# Fitting a nanobody to the strands of the protease Prp

The surface this nanobody covers on the Clostridiaceae ribosomal processing cysteine protease Prp is built mostly of β-strands, with a few loop residues. It mixes nonpolar side chains with acidic and basic ones.

Target sequence: MIIIRVTRDQEKNIISYLVKGHADYAERGEDIVCASISILAQTAILALHEIAEIDIMYEVNDGHVFCKLPDDLSSDQREKARIILDTLYIGIKGTQGMYGRYIDLRDEEV

Starting nanobody sequence: QVQLQESGGGLVQAGGSLRLSCAASGSIDEIYLTGWYRQAPGKEREFVAAILRNGGTNYRDSVKGRFTISRDNAKNTVYLQMNSLKPEDTAVYYCAADAFTSIRLEHYWGQGTQVTVSS

Folding the sequences together gives this model.
């Protein structure tokens, strides 16, 4: 089971996310569910850094991806982060539509 | 639920040092980020420093080189060593953590500890 948790501020903007666990869909290295979620979560980190120019707090290792936006973003950074993270969420929902029993996605509000 | 207990605040003269502690307790699976924030009267709360589960650290520019964040994993305790304190460091200091508890990732706050730096 891949556990995905998304936290949102009072304006419903994503401010952090956590991806942990394994799908157990297939053997490691052949697990398309794990690979799909991993590339989505890591691409969002890259986009926040390279496109939005945000100095994010994050951890990426085997079985864990954690990302948190800093509190003090410019208007331009907030807009870019909103688009990038909403795109991530859309991708996760699409993957869940295909492999729902392997993915436990929940939204938490701060 | 997770509880964060701050300690170590007090009154110190400019140039002095204090060490803040934040002890986490409760039903905690993992803590991904622990940080310190501060709020002076009439001002917005501001980020001070944070430490990730993997040991990575981040600091507000105005405290770099003076403050050090560290963690004792055995005690679930994070420390903020504050050196070369200035009157502008005077604030209530809050510990905050992003913790996974059972089925949820949540953001928790402590009650705060007062730091007062006299000139």
């Amino acid at each position: 089971m891949i556990i995905i948790r998304v936290t949102r501020d009072q304006e419903k903007n994503i401010i952090s996310y956590l991806v942990k666990g394994h799908a157990d869909y297939a053997e490691r290295g052949e697990d398309i569910v794990c690979a799909s979620i991993s590339i989505l979560a890591q691409t969002a980190i890259l986009a926040l850094h390279e496109i939005a120019e945000i100095d994010i707090m994050y951890e990426v290792n085997d079985g864990h991806v954690f990302c948190k936006l800093p509190d003090d973003l410019s208007s331009d950074q907030r807009e870019k982060a909103r688009i990038i993270l909403d795109t991530l969420y859309i991708g996760i929902k699409g993957t869940q539509g295909m492999y729902g029993r392997y993915i436990d996605l929940r939204d938490e509000e701060v | 639920q997770v509880q964060l207990q701050e300690s170590g605040g007090g009154l110190v003269q400019a140039g002095g040092s204090l060490r803040l502690s934040c002890a986490a307790s409760g039903s905690i699976d993992e803590i991904y980020l622990t940080g310190w924030y501060r709020q002076a009267p009439g001002k917005e709360r501001e980020f001070v420093a944070a430490i990730l589960r993997n040991g990575g650290t981040n600091y507000r520019d105005s405290v770099k080189g003076r403050f050090t964040i560290s963690r004792d994993n055995a005690k679930n305790t994070v420390y903020l060593q504050m050196n070369s304190l200035k009157p502008e460091d005077t604030a209530v200091y809050y510990c905050a953590a992003d913790a996974f508890t059972s089925i949820r990732l949540e953001h928790y706050w402590g009650q705060g500890t007062q730091v007062t730096v006299s000139s």

All structures and binding effects here are computed, not measured. Numbering is sequential along each chain and follows no antibody scheme.

At the start, the binder's CDR1 lies against target Leu18, Met57, His64, Phe66 and Lys68. CDR2 covers target Met57 to Glu59, and CDR3 reaches target Ile3, Arg5 and Glu108. Each candidate is made from the current lead, the best design so far, and compared with it.

## Ile103Asp

Is Ile103Asp in CDR3 harmful or helpful to the complex?

Result: Helpful, by a large predicted margin, and it is carried forward. Aspartate keeps the backbone hydrogen bond to target Arg5 and adds salt bridges to target Arg5 and Arg106, despite the like charge of target Asp104 nearby. Binder Leu105 also gains contact with target Phe66. The bridges need not be the cause: removing a bulky, branched hydrophobe from a charged patch may be what matters.

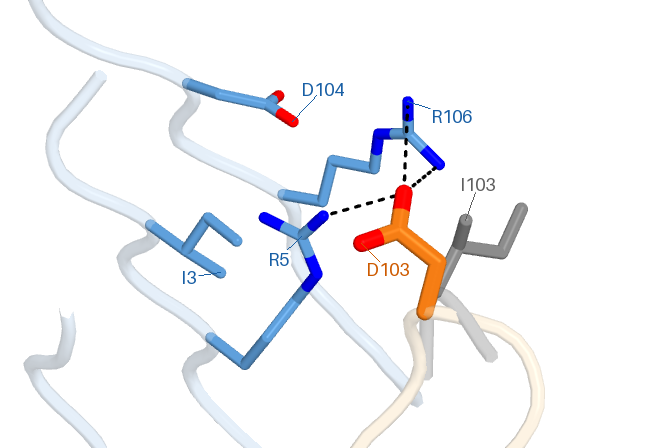
Ile103Asp, with the old side chain gray, the new one orange, and target Ile3, Arg5, Asp104 and Arg106 blue. Only one of the repeated predictions is pictured each time, with dashes for its possible hydrogen bonds; the discussion ignores those that don't recur across predictions.

## Leu52Tyr and Arg104Leu

In which direction do Leu52Tyr in CDR2 and Arg104Leu in CDR3 push predicted binding?

Result: Sharply downward. The candidate cannot be placed reliably on the target, so only the old contacts offer clues. Binder Leu52 rests against target Met57, Tyr58 and Phe66, where tyrosine may be too large. Binder Arg104 forms a salt bridge with target Glu108 that leucine cannot make. Either replacement could be responsible.

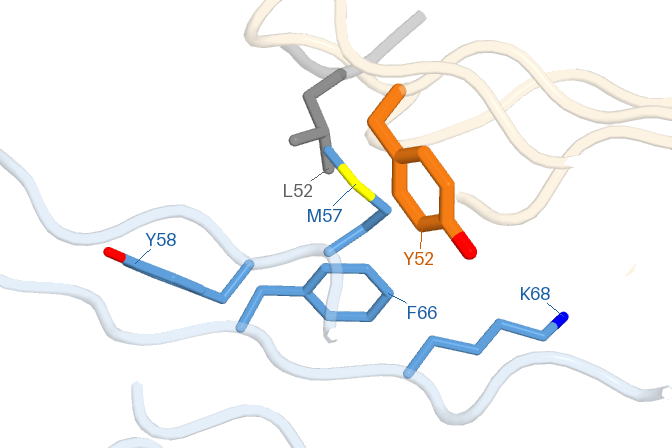
Leu52Tyr beside target Met57, Tyr58, Phe66 and Lys68.

## Arg53His and Asp103Arg

Should the candidate with Arg53His in CDR2 and Asp103Arg in CDR3 be considered a downgrade from the current lead?

Result: Yes, a large predicted downgrade, with no dependable bound arrangement. In the lead, binder Arg53 pairs with target Glu59, which a shorter, mostly neutral histidine is less able to do. Arginine at binder position 103 would put bulk and positive charge beside target Arg5 and Arg106. Both are plausible costs.

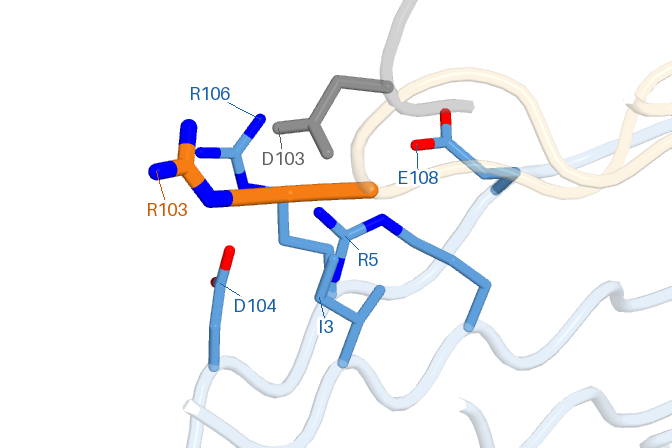
Asp103Arg, laid onto the earlier design's pose, near target Arg5, Asp104 and Arg106.

## Asp98Glu and Leu105Asp

Is the candidate with Asp98Glu and Leu105Asp, both in CDR3, predicted to be the better binder?

Result: No, predicted far worse, and its position on the target is uncertain. Binder Leu105 sits among target Arg5, Thr7, Leu18 and Phe66, a partly nonpolar setting where a carboxylate is probably costly. Glutamate keeps the charge of binder Asp98, but its extra length may upset the salt bridge to target Lys68.

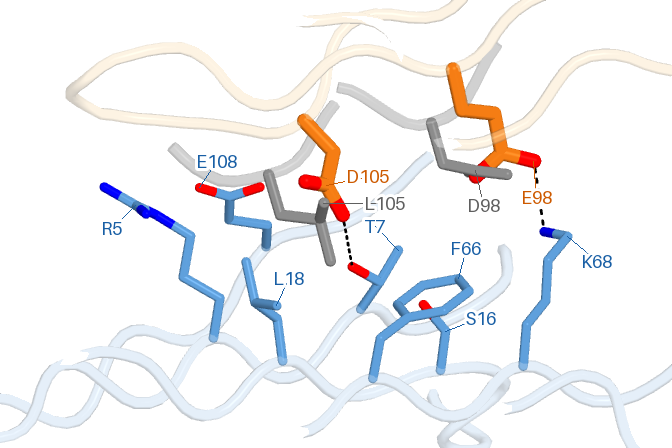
Leu105Asp and Asp98Glu with target Arg5, Thr7, Leu18, Phe66 and Lys68.

## Arg53Tyr and His107Tyr

How does Arg53Tyr together with His107Tyr in CDR3 rate: helps, hurts, or neutral?

Result: It hurts predicted binding greatly, and no trustworthy model of the complex emerges. Tyrosine cannot reproduce the salt bridge from binder Arg53 to target Glu59. Binder His107 hydrogen-bonds to target Lys68 and touches target Val110, an arrangement a larger ring may not fit. The two effects cannot be separated here.

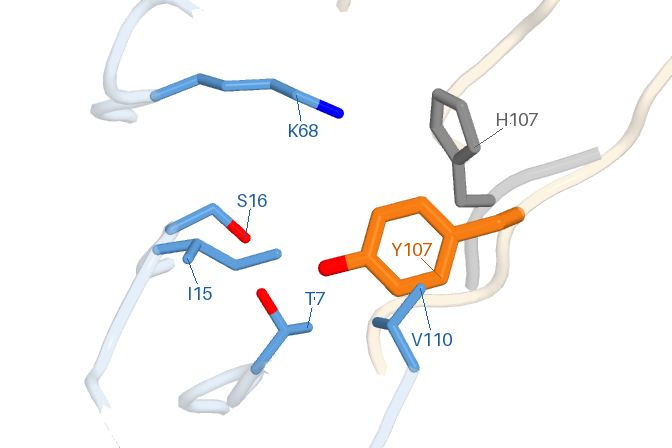
His107Tyr, laid onto the earlier design's pose, near target Ser16, Lys68 and Val110.

## His107Trp

Is His107Trp on its own harmful or helpful to the complex?

Result: Very harmful, the prediction says. Tryptophan leans on target Lys68 but loses histidine's hydrogen bond to it and the contact with target Val110. Binder Leu105 also parts from target Phe66. This suggests that the site suits a compact polar ring better than a broad one.

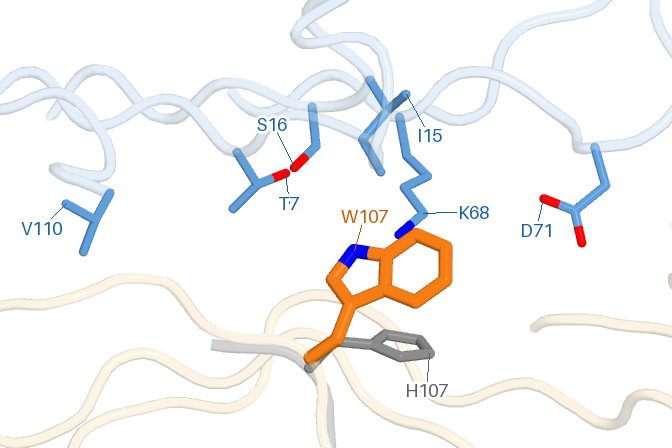
His107Trp with target Ser16, Lys68, Asp71 and Val110.

## Leu105Tyr

Which way does Leu105Tyr push predicted binding?

Result: Steeply downward. Tyrosine still meets target Arg5 and Phe66 but gives up target Thr7 and Leu18. Other contacts suffer too: binder Asp103 loses its salt bridge to target Arg5, and binder Arg53 leaves target His64, although framework Phe47 now reaches target Asp71. The longer side chain seems to shift the nanobody on the strands.

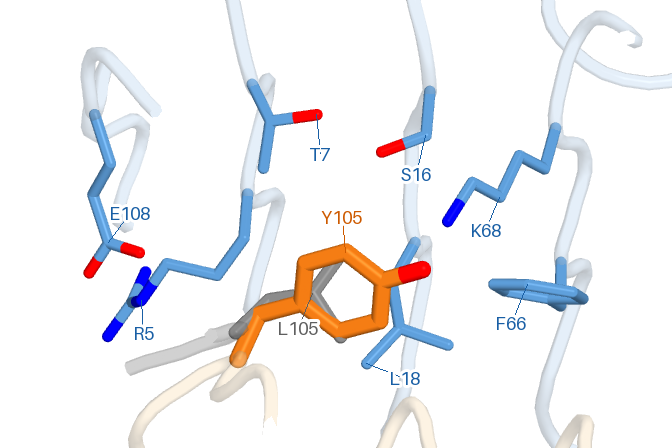
Leu105Tyr among target Arg5, Thr7, Leu18 and Phe66.

## Arg53Tyr and Asn54Ser

Do the neighboring CDR2 replacements Arg53Tyr and Asn54Ser amount to a downgrade?

Result: No, a predicted upgrade, and both join the current lead. Binder Tyr53 stays against target His64 but forfeits the salt bridge to target Glu59. Where asparagine simply touched that glutamate, binder Ser54 makes a backbone hydrogen bond to it and also hydrogen-bonds to target Asn61.

Elsewhere, binder Glu30 gains a salt bridge to target Lys20, while binder Tyr32 loses its hydrogen bond to target His64 and binder Leu52 leaves target Met57. The small serine may let the loop settle into better hydrogen bonding, but neither replacement can claim the gain alone.

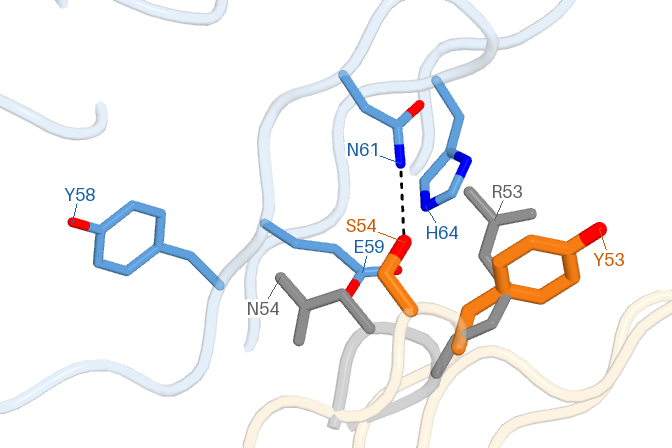
Arg53Tyr and Asn54Ser with target Tyr58, Glu59, Asn61 and His64.

## Asn58Tyr and Arg104Met

Do Asn58Tyr in CDR2 and Arg104Met in CDR3 make a better predicted binder?

Result: Yes, predicted better, and both are kept. Binder Tyr58 retains contact with target Met57 and adds a hydrogen bond to the backbone of the target's own Tyr58. Binder Met104 gives up the salt bridge to target Glu108 but lies along target Arg5, Arg106 and Glu108. A flexible, neutral chain may suit those arginines better than another positive charge, though its share of the gain is unknown.

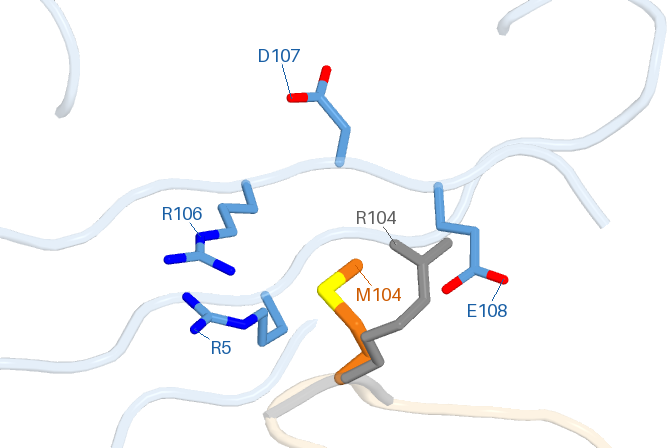
Arg104Met beside target Arg5, Arg106, Asp107 and Glu108.

## Ala50Tyr and Tyr53Arg

Does the CDR2 pair Ala50Tyr and Tyr53Arg help, hurt, or make no difference?

Result: It hurts, with a large predicted loss. Binder Tyr50 presses on target Met57, which alanine only grazed, while framework Phe47 loses that contact, possibly through crowding. The restored binder Arg53 merely brushes target Glu59 and His64, without its former salt bridge, and binder Ser54 loses its hydrogen bond to target Asn61.

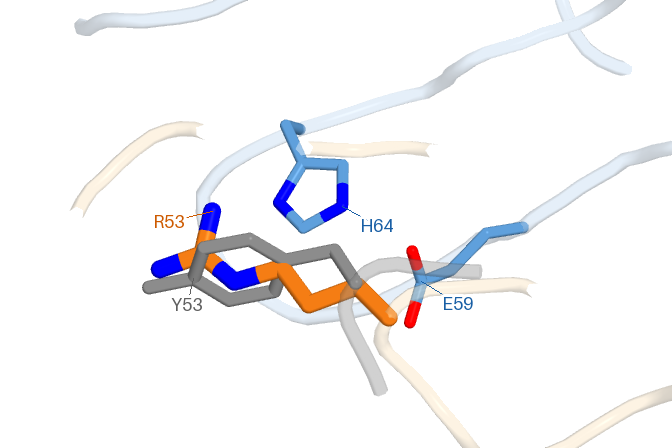
Tyr53Arg near target Glu59 and His64.

## Tyr32Ile and Ser54Arg

Are Tyr32Ile in CDR1 and Ser54Arg in CDR2 harmful or helpful to the complex?

Result: Severely harmful by prediction, leaving the bound geometry unresolved. Binder Tyr32 spans target Leu18, His64 and Phe66, a reach that isoleucine probably lacks. Arginine could in principle pair with target Glu59, but may be too long to replace the close hydrogen bonds of binder Ser54 to target Glu59 and Asn61.

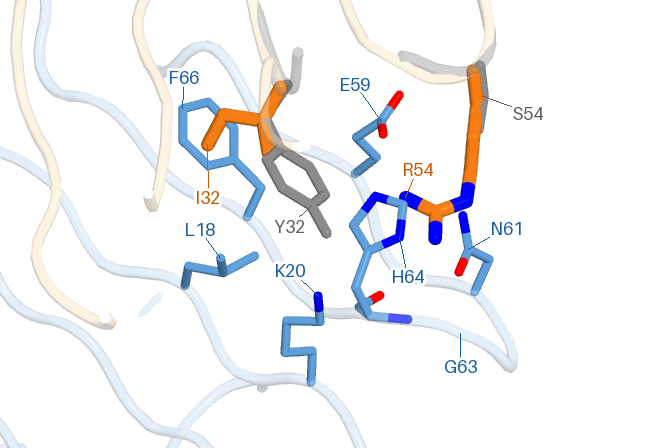
Ser54Arg and Tyr32Ile, laid onto the earlier design's pose, with target Leu18, Glu59, Asn61, His64 and Phe66.

## Tyr32Arg

In which direction does Tyr32Arg move predicted binding?

Result: Downward. Arginine keeps contact with target Phe66 but loses target Leu18 and His64. In CDR2, binder Tyr53 leaves target His64, and binder Ser54 and Tyr58 lose hydrogen bonds. New contacts with target Asp55 and Asp71 apparently do not compensate. An aromatic ring seems to cover this largely nonpolar patch better than a charged chain.

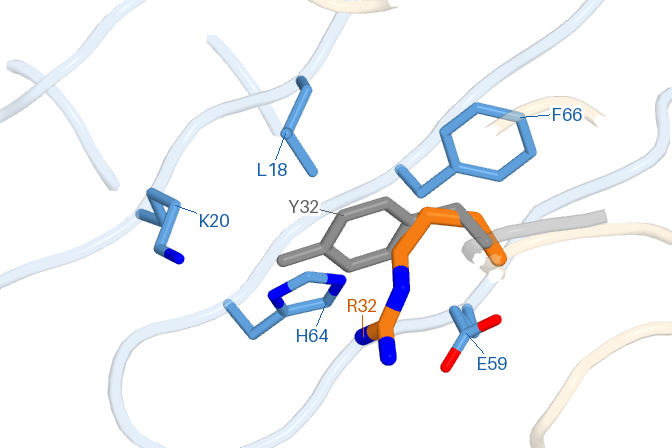
Tyr32Arg with target Leu18, Lys20, His64 and Phe66.

## Tyr58Trp and Phe100Ile

Is the candidate with binder replacements Tyr58Trp in CDR2 and Phe100Ile in CDR3 a downgrade?

Result: Yes, a large one in the prediction. Binder Trp58 stays on target Met57 and hydrogen-bonds to target Asp55 and the backbone of target Ile56, instead of the backbone of target Tyr58. Binder Phe100 covers target Ile3, Leu18 and Lys20, whereas isoleucine reaches only the leucine. Binder Leu52, Tyr53 and Ser54 also lose contacts, so reduced coverage and a displaced CDR2 may both contribute.

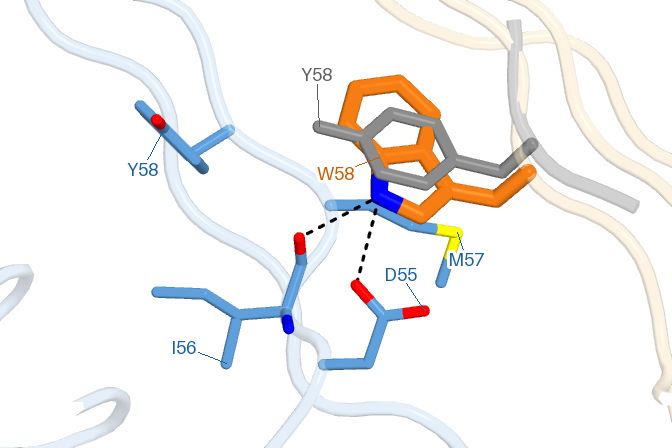
Binder Tyr58Trp beside target Asp55, Ile56, Met57 and Tyr58.

## Tyr58Arg and Leu105Phe

Is the nanobody with Tyr58Arg and Leu105Phe expected to be the better binder?

Result: No, predicted worse. Binder Arg58 only skims target Ile56, Met57 and Tyr58, without tyrosine's hydrogen bond. Binder Phe105 keeps target Arg5, Leu18 and Phe66 but loses target Thr7, as tyrosine did there. Binder Leu52 and Met104 shed contacts too, which suggests a looser fit in both loops.

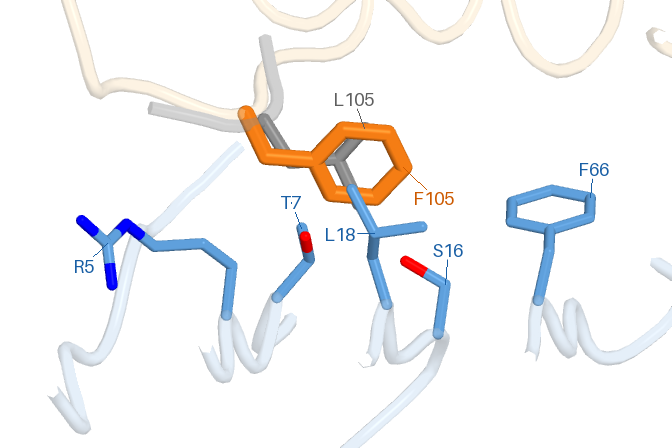
Leu105Phe among target Arg5, Thr7, Ser16, Leu18 and Phe66.

## Leu52Gln

How does Leu52Gln rate: helps, hurts, or neutral?

Result: It hurts predicted binding. Glutamine remains against target Tyr58 and Glu59 and adds a hydrogen bond to the backbone of that tyrosine, but loses target Phe66. The new bond probably does not repay the lost nonpolar contact and the cost of stripping water from an amide.

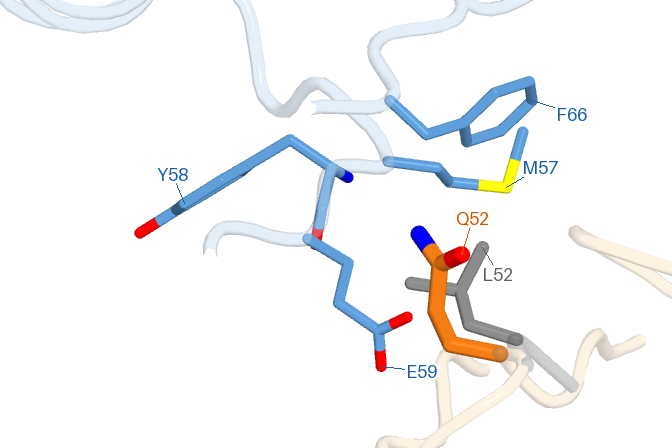
Leu52Gln with target Met57, Tyr58, Glu59 and Phe66.

## Tyr53Arg and Phe100Leu

Do Tyr53Arg and Phe100Leu harm or help the modelled complex?

Result: They harm it. Binder Arg53 again makes only glancing contact with target Glu59 and His64, and binder Ser54 again loses its bond to target Asn61. Binder Leu100, like isoleucine, keeps target Leu18 but misses target Ile3 and Lys20. Both patterns point toward aromatic rings at these positions, although neither replacement is tested alone.

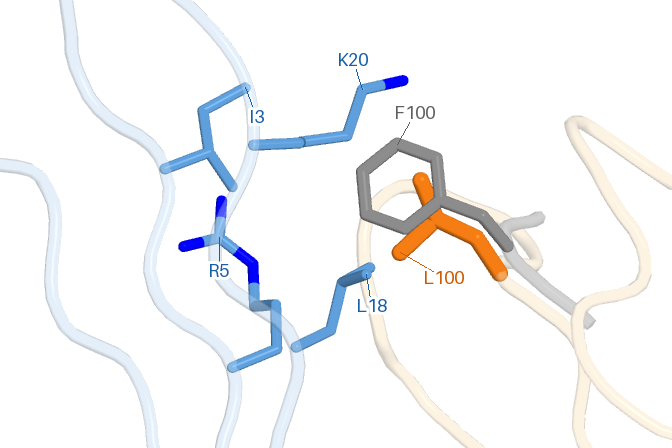
Phe100Leu near target Ile3, Arg5, Leu18 and Lys20.

## Tyr32Leu and Asp98Asn

Which way do Tyr32Leu and Asp98Asn push computed binding?

Result: Downward. Binder Leu32 holds target Leu18 and Phe66 but not target His64. Binder Asn98 stays against target Phe66 and Lys68 but, being neutral, loses the salt bridge to the lysine. Binder Ser54 also loses hydrogen bonds. These losses seem to outweigh gains that include a hydrogen bond from binder Glu30 to target His64.

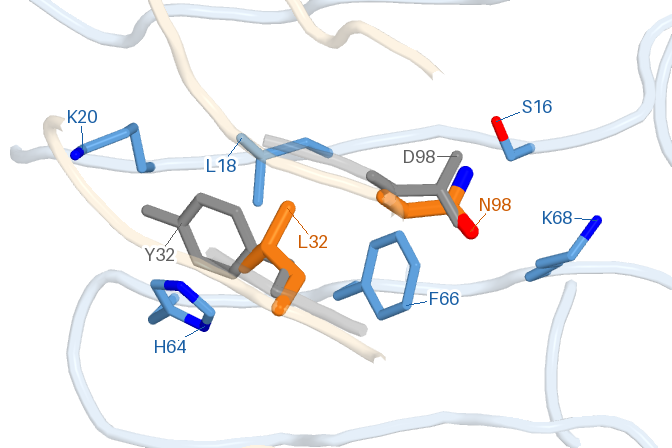
Tyr32Leu and Asp98Asn with target Leu18, His64, Phe66 and Lys68.

## Asp103Gly

Should Asp103Gly be considered a downgrade from the current lead?

Result: No, the prediction is essentially a lateral move, and the lead keeps aspartate. Glycine preserves the backbone hydrogen bond to target Arg5. It loses the salt bridges to target Arg5 and Arg106, but also removes the like-charge pairing with target Asp104, and binder Leu33 gains contact with target Lys68. These effects may cancel, or the benefit of Ile103Asp may come mainly from removing isoleucine.

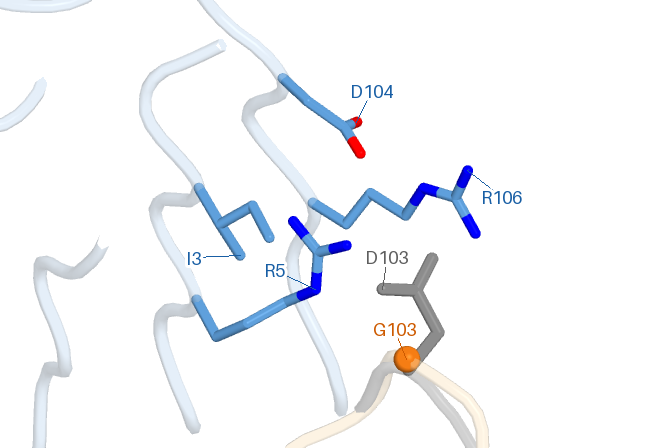
Asp103Gly beside target Ile3, Arg5, Asp104 and Arg106.

## What this target wants from a binder

The best design overall carries Arg53Tyr, Asn54Ser, Asn58Tyr, Ile103Asp and Arg104Met. It is predicted to bind far better than the start, and its interface is modelled with confidence.

Final nanobody sequence: QVQLQESGGGLVQAGGSLRLSCAASGSIDEIYLTGWYRQAPGKEREFVAAILYSGGTYYRDSVKGRFTISRDNAKNTVYLQMNSLKPEDTAVYYCAADAFTSDMLEHYWGQGTQVTVSS

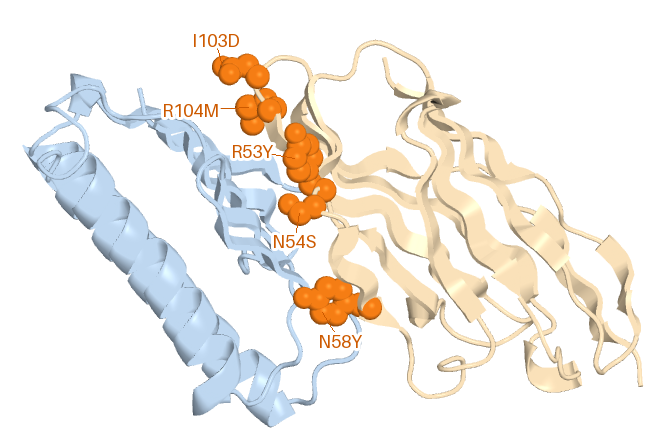
The whole final complex, with the target pale blue, the binder pale orange and side chains that differ from the start as orange spheres.

The predictions favor closely fitted nonpolar cover over target Leu18 and Phe66: aromatic rings at binder positions 32 and 100, and leucines at 52 and 105. Next to this patch, they favor an aspartate at binder position 98 and a histidine at 107, both engaging target Lys68.

In CDR2, the favored combination is binder Tyr53 against target His64, a small hydrogen-bonding Ser54 beside target Glu59 and Asn61, and binder Tyr58 over target Met57. Near target Arg5 and Arg106, it is aspartate or glycine at binder position 103, with methionine at 104. The evidence for binder positions 53, 54, 58, 98, 100 and 104 comes only from paired replacements and is less certain.

The predictions argue against tryptophan at binder position 107, tyrosine at 105, isoleucine at 103, and charged or amide side chains in place of the nonpolar cover. On this surface, a new hydrogen bond or salt bridge appears to count for less than a side chain that fits and leaves its neighbors' contacts intact.